Engineer: How does this minibinder sit on its target, a kinesin light chain from Mycena, possibly just one domain of it?

Target: MGNLAFTYSRLGEFKKAQELQIVVLEKRKQFLGDNHSETLTAMGHLANTYRYLGEFKKAQELEIGVLEKQKQFLGDNHPVTLTAMSNLASTYNNLGEFKKAQELQIVVLEKRKQFLGDNHPDTLGAIGNLACTYGDLGEFKKAQELEIVVLEKKDTVLG

Starting binder: PSEEELDRMKDEALRPAYAAIRELDRLAAEGPDSPEDRRRVEEAFAIFDAAIDLLMRVGRARQ

In silico complex, binder last:
Amino acid sequence: MGNLAFTYSRLGEFKKAQELQIVVLEKRKQFLGDNHSETLTAMGHLANTYRYLGEFKKAQELEIGVLEKQKQFLGDNHPVTLTAMSNLASTYNNLGEFKKAQELQIVVLEKRKQFLGDNHPDTLGAIGNLACTYGDLGEFKKAQELEIVVLEKKDTVLG
Amino acid sequence: PSEEELDRMKDEALRPAYAAIRELDRLAAEGPDSPEDRRRVEEAFAIFDAAIDLLMRVGRARQ
């Protein structure tokens, strides 16, 4: 009873947030349309809450839809599209789909290096994310190499 | 913050959010035709977003 009650306490806020986010999403669709940027943002936020609730399949469905529309309207290289790819990769990791996560994370890393540079916080974040996925795949040398790169670049940037 | 302070903060955010739901329903039924109506729609969404942000922050802090 104690562990179950503690679990329900932690999830209560996320569950309430999910309930409100479903309403927000429905109203955004009603006032703005399914493809409006604010509607897509609301879908992404709901997917994030699904991840906190452990509902990874529901998160995946929303994130795939968001990514497809962001690619269509903003293009493959847009920062918002890359964030959507990173979010979907995180959900793939939660589902144990490590190869799918890796494929997206490599693209995100390559694009962020190209457009933001090697030392940008978002590029370092992408390196860190890919390192985690390599570890989950059992490719520990690759994971270690990337982790060292992140640490060295953070020391250089932070002084 | 204490559990009591967190509950108070949540109530302060949730009460306006529930009122904002009713406002959005009213505006949807009437059609938000004026710039003032459109501003009210955006304000209602902002109230929702604030309540959701608070719930997510509290939920993360309890982990």

Analyst: Two binder helices lie against a helical face of the target. Binder L24, L27, A28, P32, V41 and F45 gather around target F31, while F48 and I52 cover target L20, and M56 reaches target F14 and Y52. Binder K10, D25 and D49 form salt bridges with target E13, K27 and R28, respectively. All structures and outcomes here are computed, with no affinity measurements behind them.

Engineer: Would ordering F45S with L55F give me a better binder?

Analyst: No, a far worse one is predicted. In the parent, our best design so far, F45 rests on target V24, K27, R28 and F31, and L55 on target E13, K16 and A17. The variant has no reliable docking. Serine probably leaves a hollow, and phenylalanine may crowd its site, but their effects can't be separated.

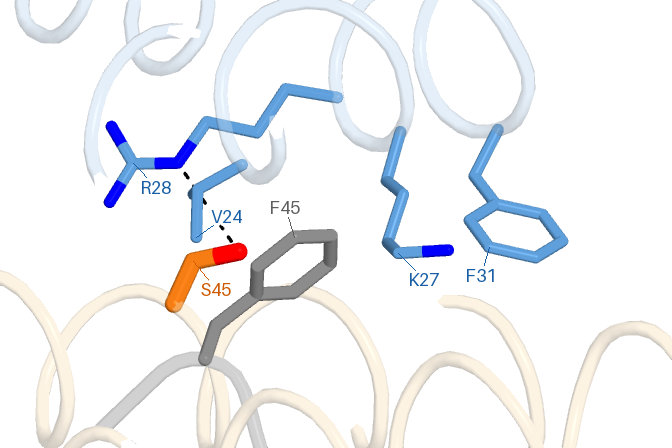
F45S near target V24, K27, R28 and F31, with the old side chain gray, the new one orange and target residues blue. These views use one predicted model apiece and draw its polar contacts as dashes; the text goes by what most predictions agree on, which may be fewer bonds.

Engineer: Determine whether D25A, M56L and R62E together retain, exceed or fall short of the parent's binding.

Analyst: They fall far short in the prediction, with no dependable pose. Alanine cannot keep the salt bridge to target K27, and glutamate puts a negative charge where R62 pairs with target E13. Branched leucine may also fit poorly where flexible M56 lies among target F14, A17, T49 and Y52.

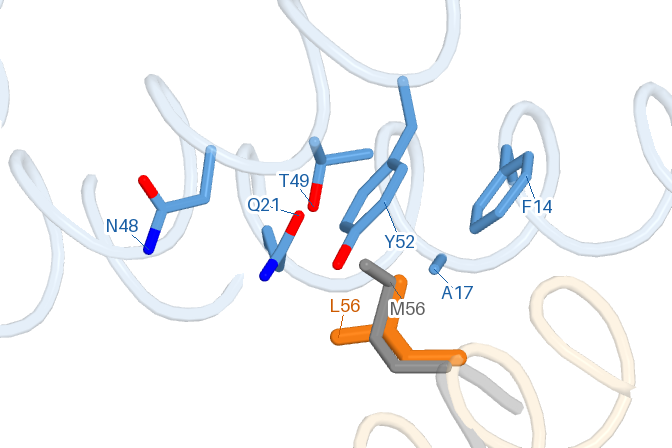
M56L among target F14, A17, T49 and Y52.

Engineer: Should D49Q with Q63F be avoided?

Analyst: Not necessarily; the pair is predicted to be neutral. Binder Q49 gives up the salt bridge to target R28 and only grazes target H45. Binder F63 keeps glutamine's contact with target F14 but loses target Y52. That bridge seems dispensable, at least in this combination.

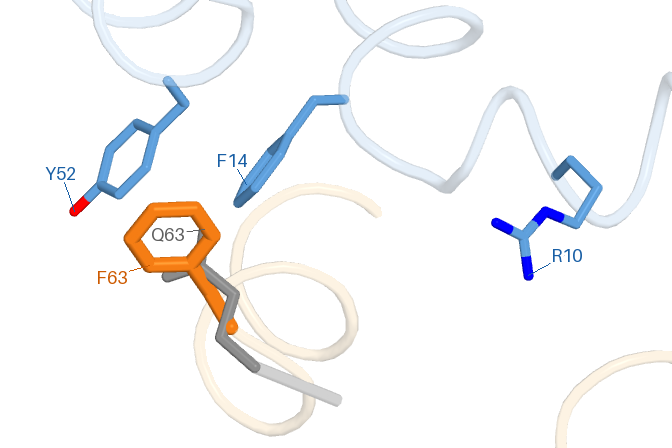
Q63F with target R10, F14 and Y52.

Engineer: How do V41A and F45Y affect recognition of the target?

Analyst: Predicted recognition suffers badly. Binder Y45 still meets target V24, K27 and R28, but positions 24, 41 and 45 all lose target F31, and binder D49 loses its salt bridge. A smaller side chain and an added hydroxyl probably disrupt the nonpolar pocket around that ring.

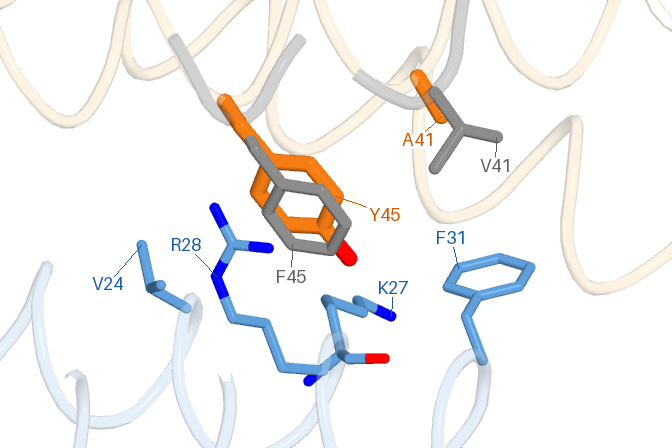
F45Y and V41A near target V24, K27, R28 and F31.

Engineer: Would ordering K10E, R40L and V58F together get me a better binder?

Analyst: Yes, a better one is predicted, and it becomes the parent. Binder position 10 trades its salt bridge with target E13 for one with target K16, though it now sits near E13's like charge. Binder F58 touches target E13 as valine does, and position 40 stays off the interface. Binder A17 gains target L20, while F48 loses it and Y18 loses its hydrogen bond to target K16. No single mutation can be credited.

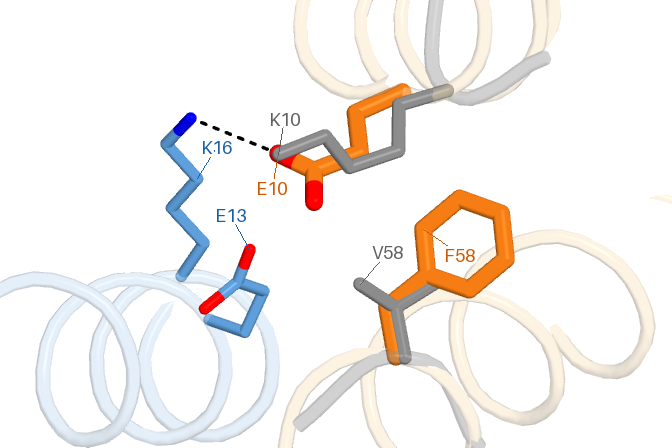
K10E and V58F beside target E13 and K16.

Engineer: Does E30S with D37R retain, exceed or fall short of this parent's binding?

Analyst: It falls short, as modelled. Neither original residue holds the target, and binder R37 merely brushes target F31. Binder F45 gains contact with that ring, but P32 loses it, and E10 stops packing against target E13. These small shifts don't clearly explain the decline.

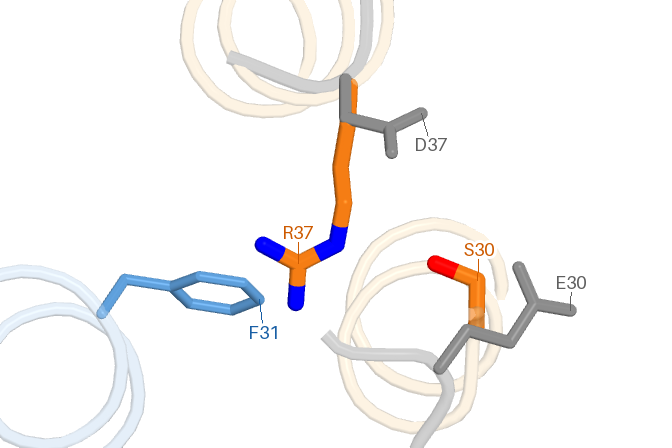
D37R and E30S, with target F31.

Engineer: Should I avoid combining E5D, A29R and E36D?

Analyst: Not necessarily; expected binding is about the same. None of these positions has a lasting target contact before or after, which probably explains the tolerance.

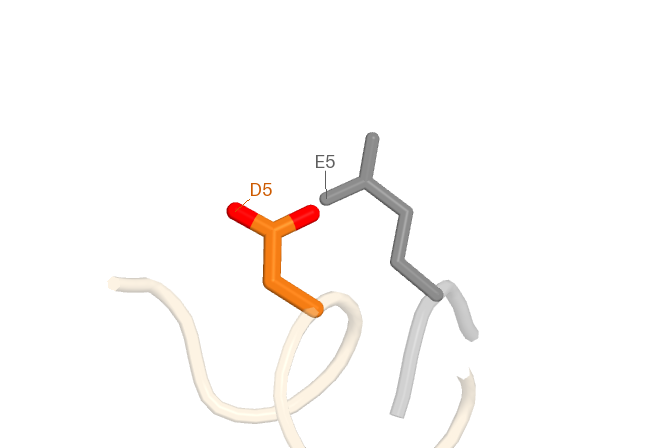
E5D, with no target residue near enough to draw.

Engineer: Can you help me understand what P16A with F58V does to recognition?

Analyst: Predicted recognition improves, making this the new parent. Position 58 returns to valine and still touches target E13. Position 16 stays off the target, but proline lacks a backbone hydrogen-bond donor, so alanine may let the first helix settle better. Along that helix, L14 gains target K16, Y18 replaces A17 against target L20, and I21 shifts from target V23 to V24. That fits the idea without isolating P16A.

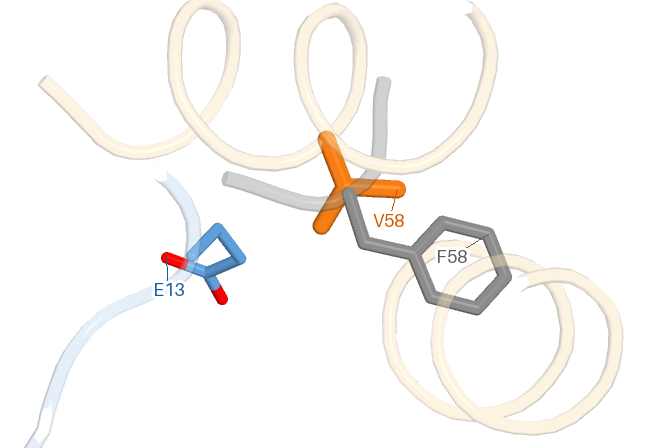
F58V beside target E13.

Engineer: Would I get a better binder by ordering L24Y with G59Y?

Analyst: No, the prediction is a worse one. Binder Y24 keeps target K27 but loses F31, as does binder A28. Binder Y59 lies against target E13 and F14, which glycine hardly reaches, yet binder E10 loses its bridge to target K16. The added bulk may push the binder out of place.

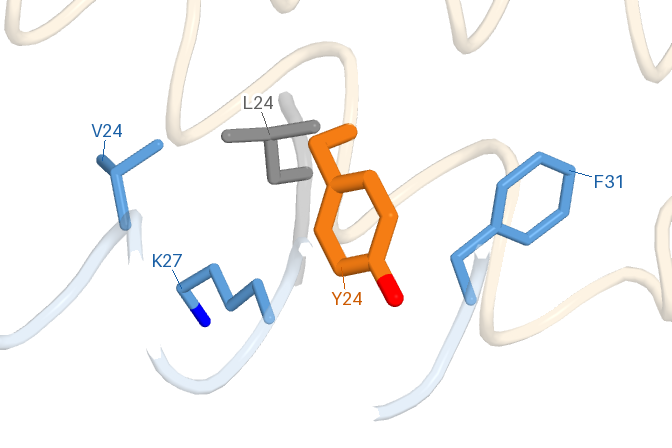
L24Y near target V24, K27 and F31.

Engineer: Determine how D25H, M56E and V58E together compare with the parent.

Analyst: They fall far short of its predicted binding, and no convincing complex emerges. Histidine replaces the acid paired with target K27. Binder E56 brings charge to methionine's site on target F14, T49 and Y52, and binder E58 could repel target E13. Any of these might contribute.

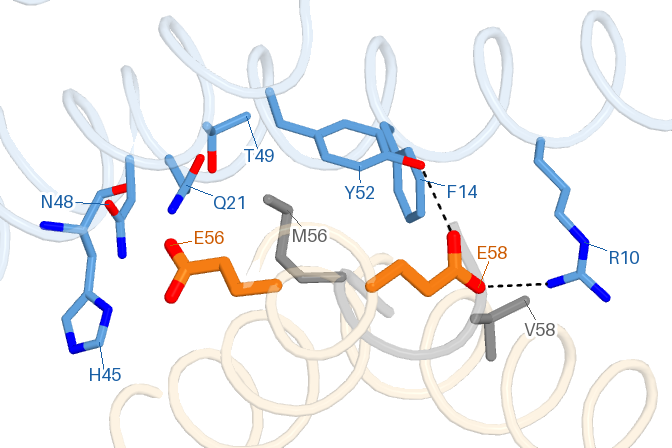
M56E and V58E, with target residues including F14, T49 and Y52.

Engineer: Should L14R with M56V be avoided?

Analyst: Yes, computed binding drops sharply. Binder R14 replaces leucine's packing on target K16 with a nearby like charge. Binder V56 keeps target Y52 but loses F14 and T49, probably because it is shorter than methionine.

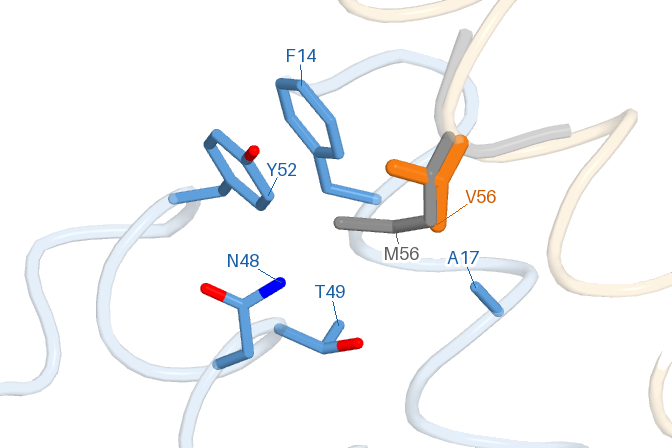
M56V among target F14, A17, T49 and Y52.

Engineer: What is the effect of A17Y, G59N and Q63M on recognition?

Analyst: It suffers greatly in the prediction, which finds no trustworthy placement. In the parent, binder A17 skims target L20, G59 skims target E13 and F14, and Q63 rests on target F14. Larger residues at 17 and 59 may lack room, though the cause is unresolved.

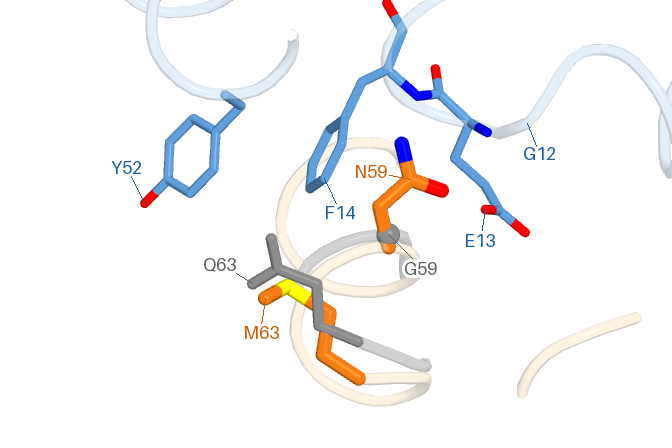
Q63M and G59N, laid onto the parent's pose, near target E13, F14 and Y52.

Engineer: Would ordering I52K with G59K give me a better binder?

Analyst: No, a much worse one is expected, with no settled pose. Binder I52 covers target A17, L20 and Q21, where lysine would probably bury a charge. Binder K59 might seem a partner for target E13, but it also adds bulk where glycine lies close to the target.

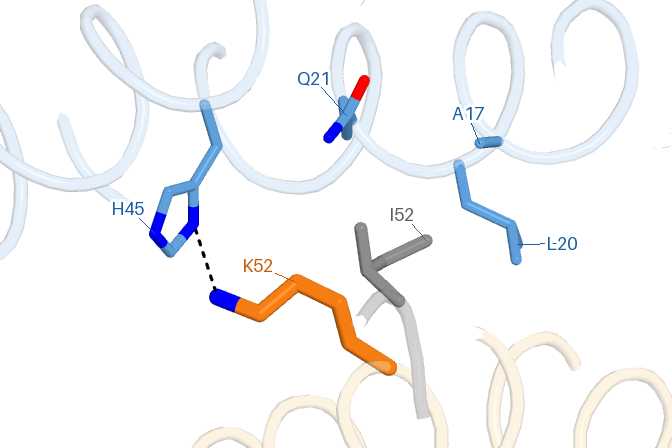
I52K near target A17, L20, Q21 and H45.

Engineer: Do D25Y, L27Y and F48M together retain, exceed or fall short of the parent's binding?

Analyst: They retain it, by prediction, so the parent stays. Binder Y25 swaps the salt bridge for packing on target K27 and a hydrogen bond to target E26. Binder Y27 keeps target F31, although L24 loses it. Binder M48 still covers target L20 and V24, exchanging Q21 for V23. The new contacts plausibly offset those lost.

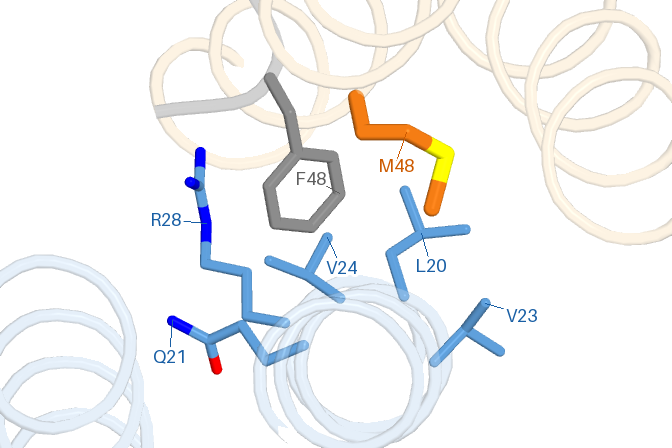
F48M over target L20, Q21, V23 and V24.

Engineer: Should I avoid V41M, F45W and G59K together?

Analyst: Yes, predicted binding falls steeply, and the docking becomes uncertain. In the parent, V41 touches target F31, F45 fits among target V24, R28, F31 and L32, and G59 lies by target E13 and F14. All three replacements are larger, so crowding is plausible.

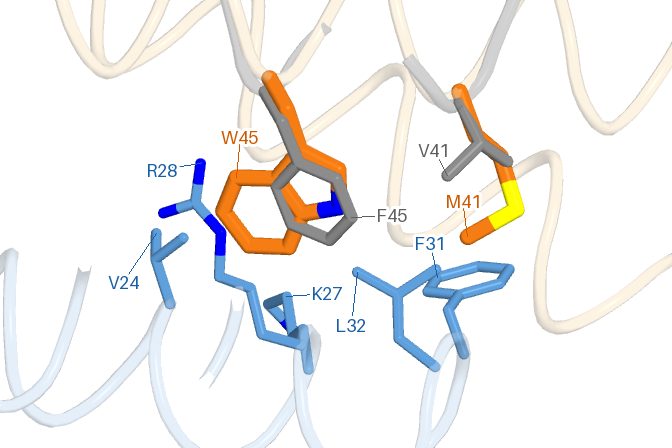
F45W and V41M, laid onto the parent's pose, near target V24, R28, F31 and L32.

Engineer: I wonder how E10A with A28T affects recognition.

Analyst: Modelled recognition looks essentially the same. Binder A10 sheds both the bridge to target K16 and the like-charge approach to target E13, which may cancel out. Binder positions 24 and 28 lose target F31, so that cluster apparently tolerates some loosening.

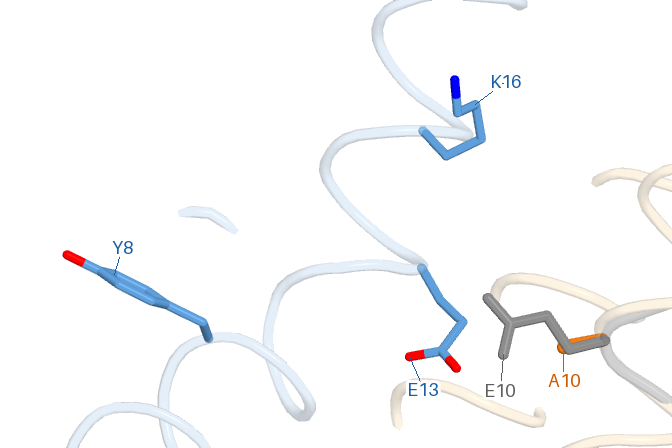
E10A near target Y8, E13 and K16.

Engineer: Which design comes out best overall?

Analyst: The one carrying K10E, P16A and R40L, with position 58 back at valine. It is predicted to bind far better than the start, with a confidently modelled interface.

Final binder: PSEEELDRMEDEALRAAYAAIRELDRLAAEGPDSPEDRRLVEEAFAIFDAAIDLLMRVGRARQ

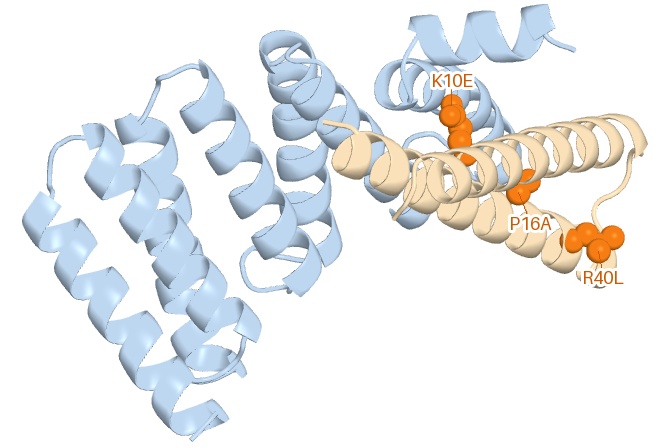
The final complex, with the target pale blue, the binder pale orange and side chains that differ from the start as orange spheres.

Engineer: So what does this target want from a binder?

Analyst: The predictions favor nonpolar coverage of three patches. Binder F45 and V41, helped by L24, L27 and A28, surround target F31. Binder Y18, I21, F48 and I52 cover target L20 and V24, with methionine tolerated at 48. Binder M56 and R60 meet target F14 and Y52, with L55 alongside on target A17.

They favor keeping phenylalanine at binder position 45, isoleucine at 52, methionine at 56 and glycine at 59. Every variant altering those fares worse, although each carries other mutations too. Alanine at 16 accompanies an improvement, perhaps through a more regular helix. The salt bridges from binder positions 10, 25 and 49 each look replaceable. The likely things to avoid are charge in the nonpolar patches, extra bulk at 59, and like charges at binder 14 facing target K16 or binder 58 and 62 facing target E13.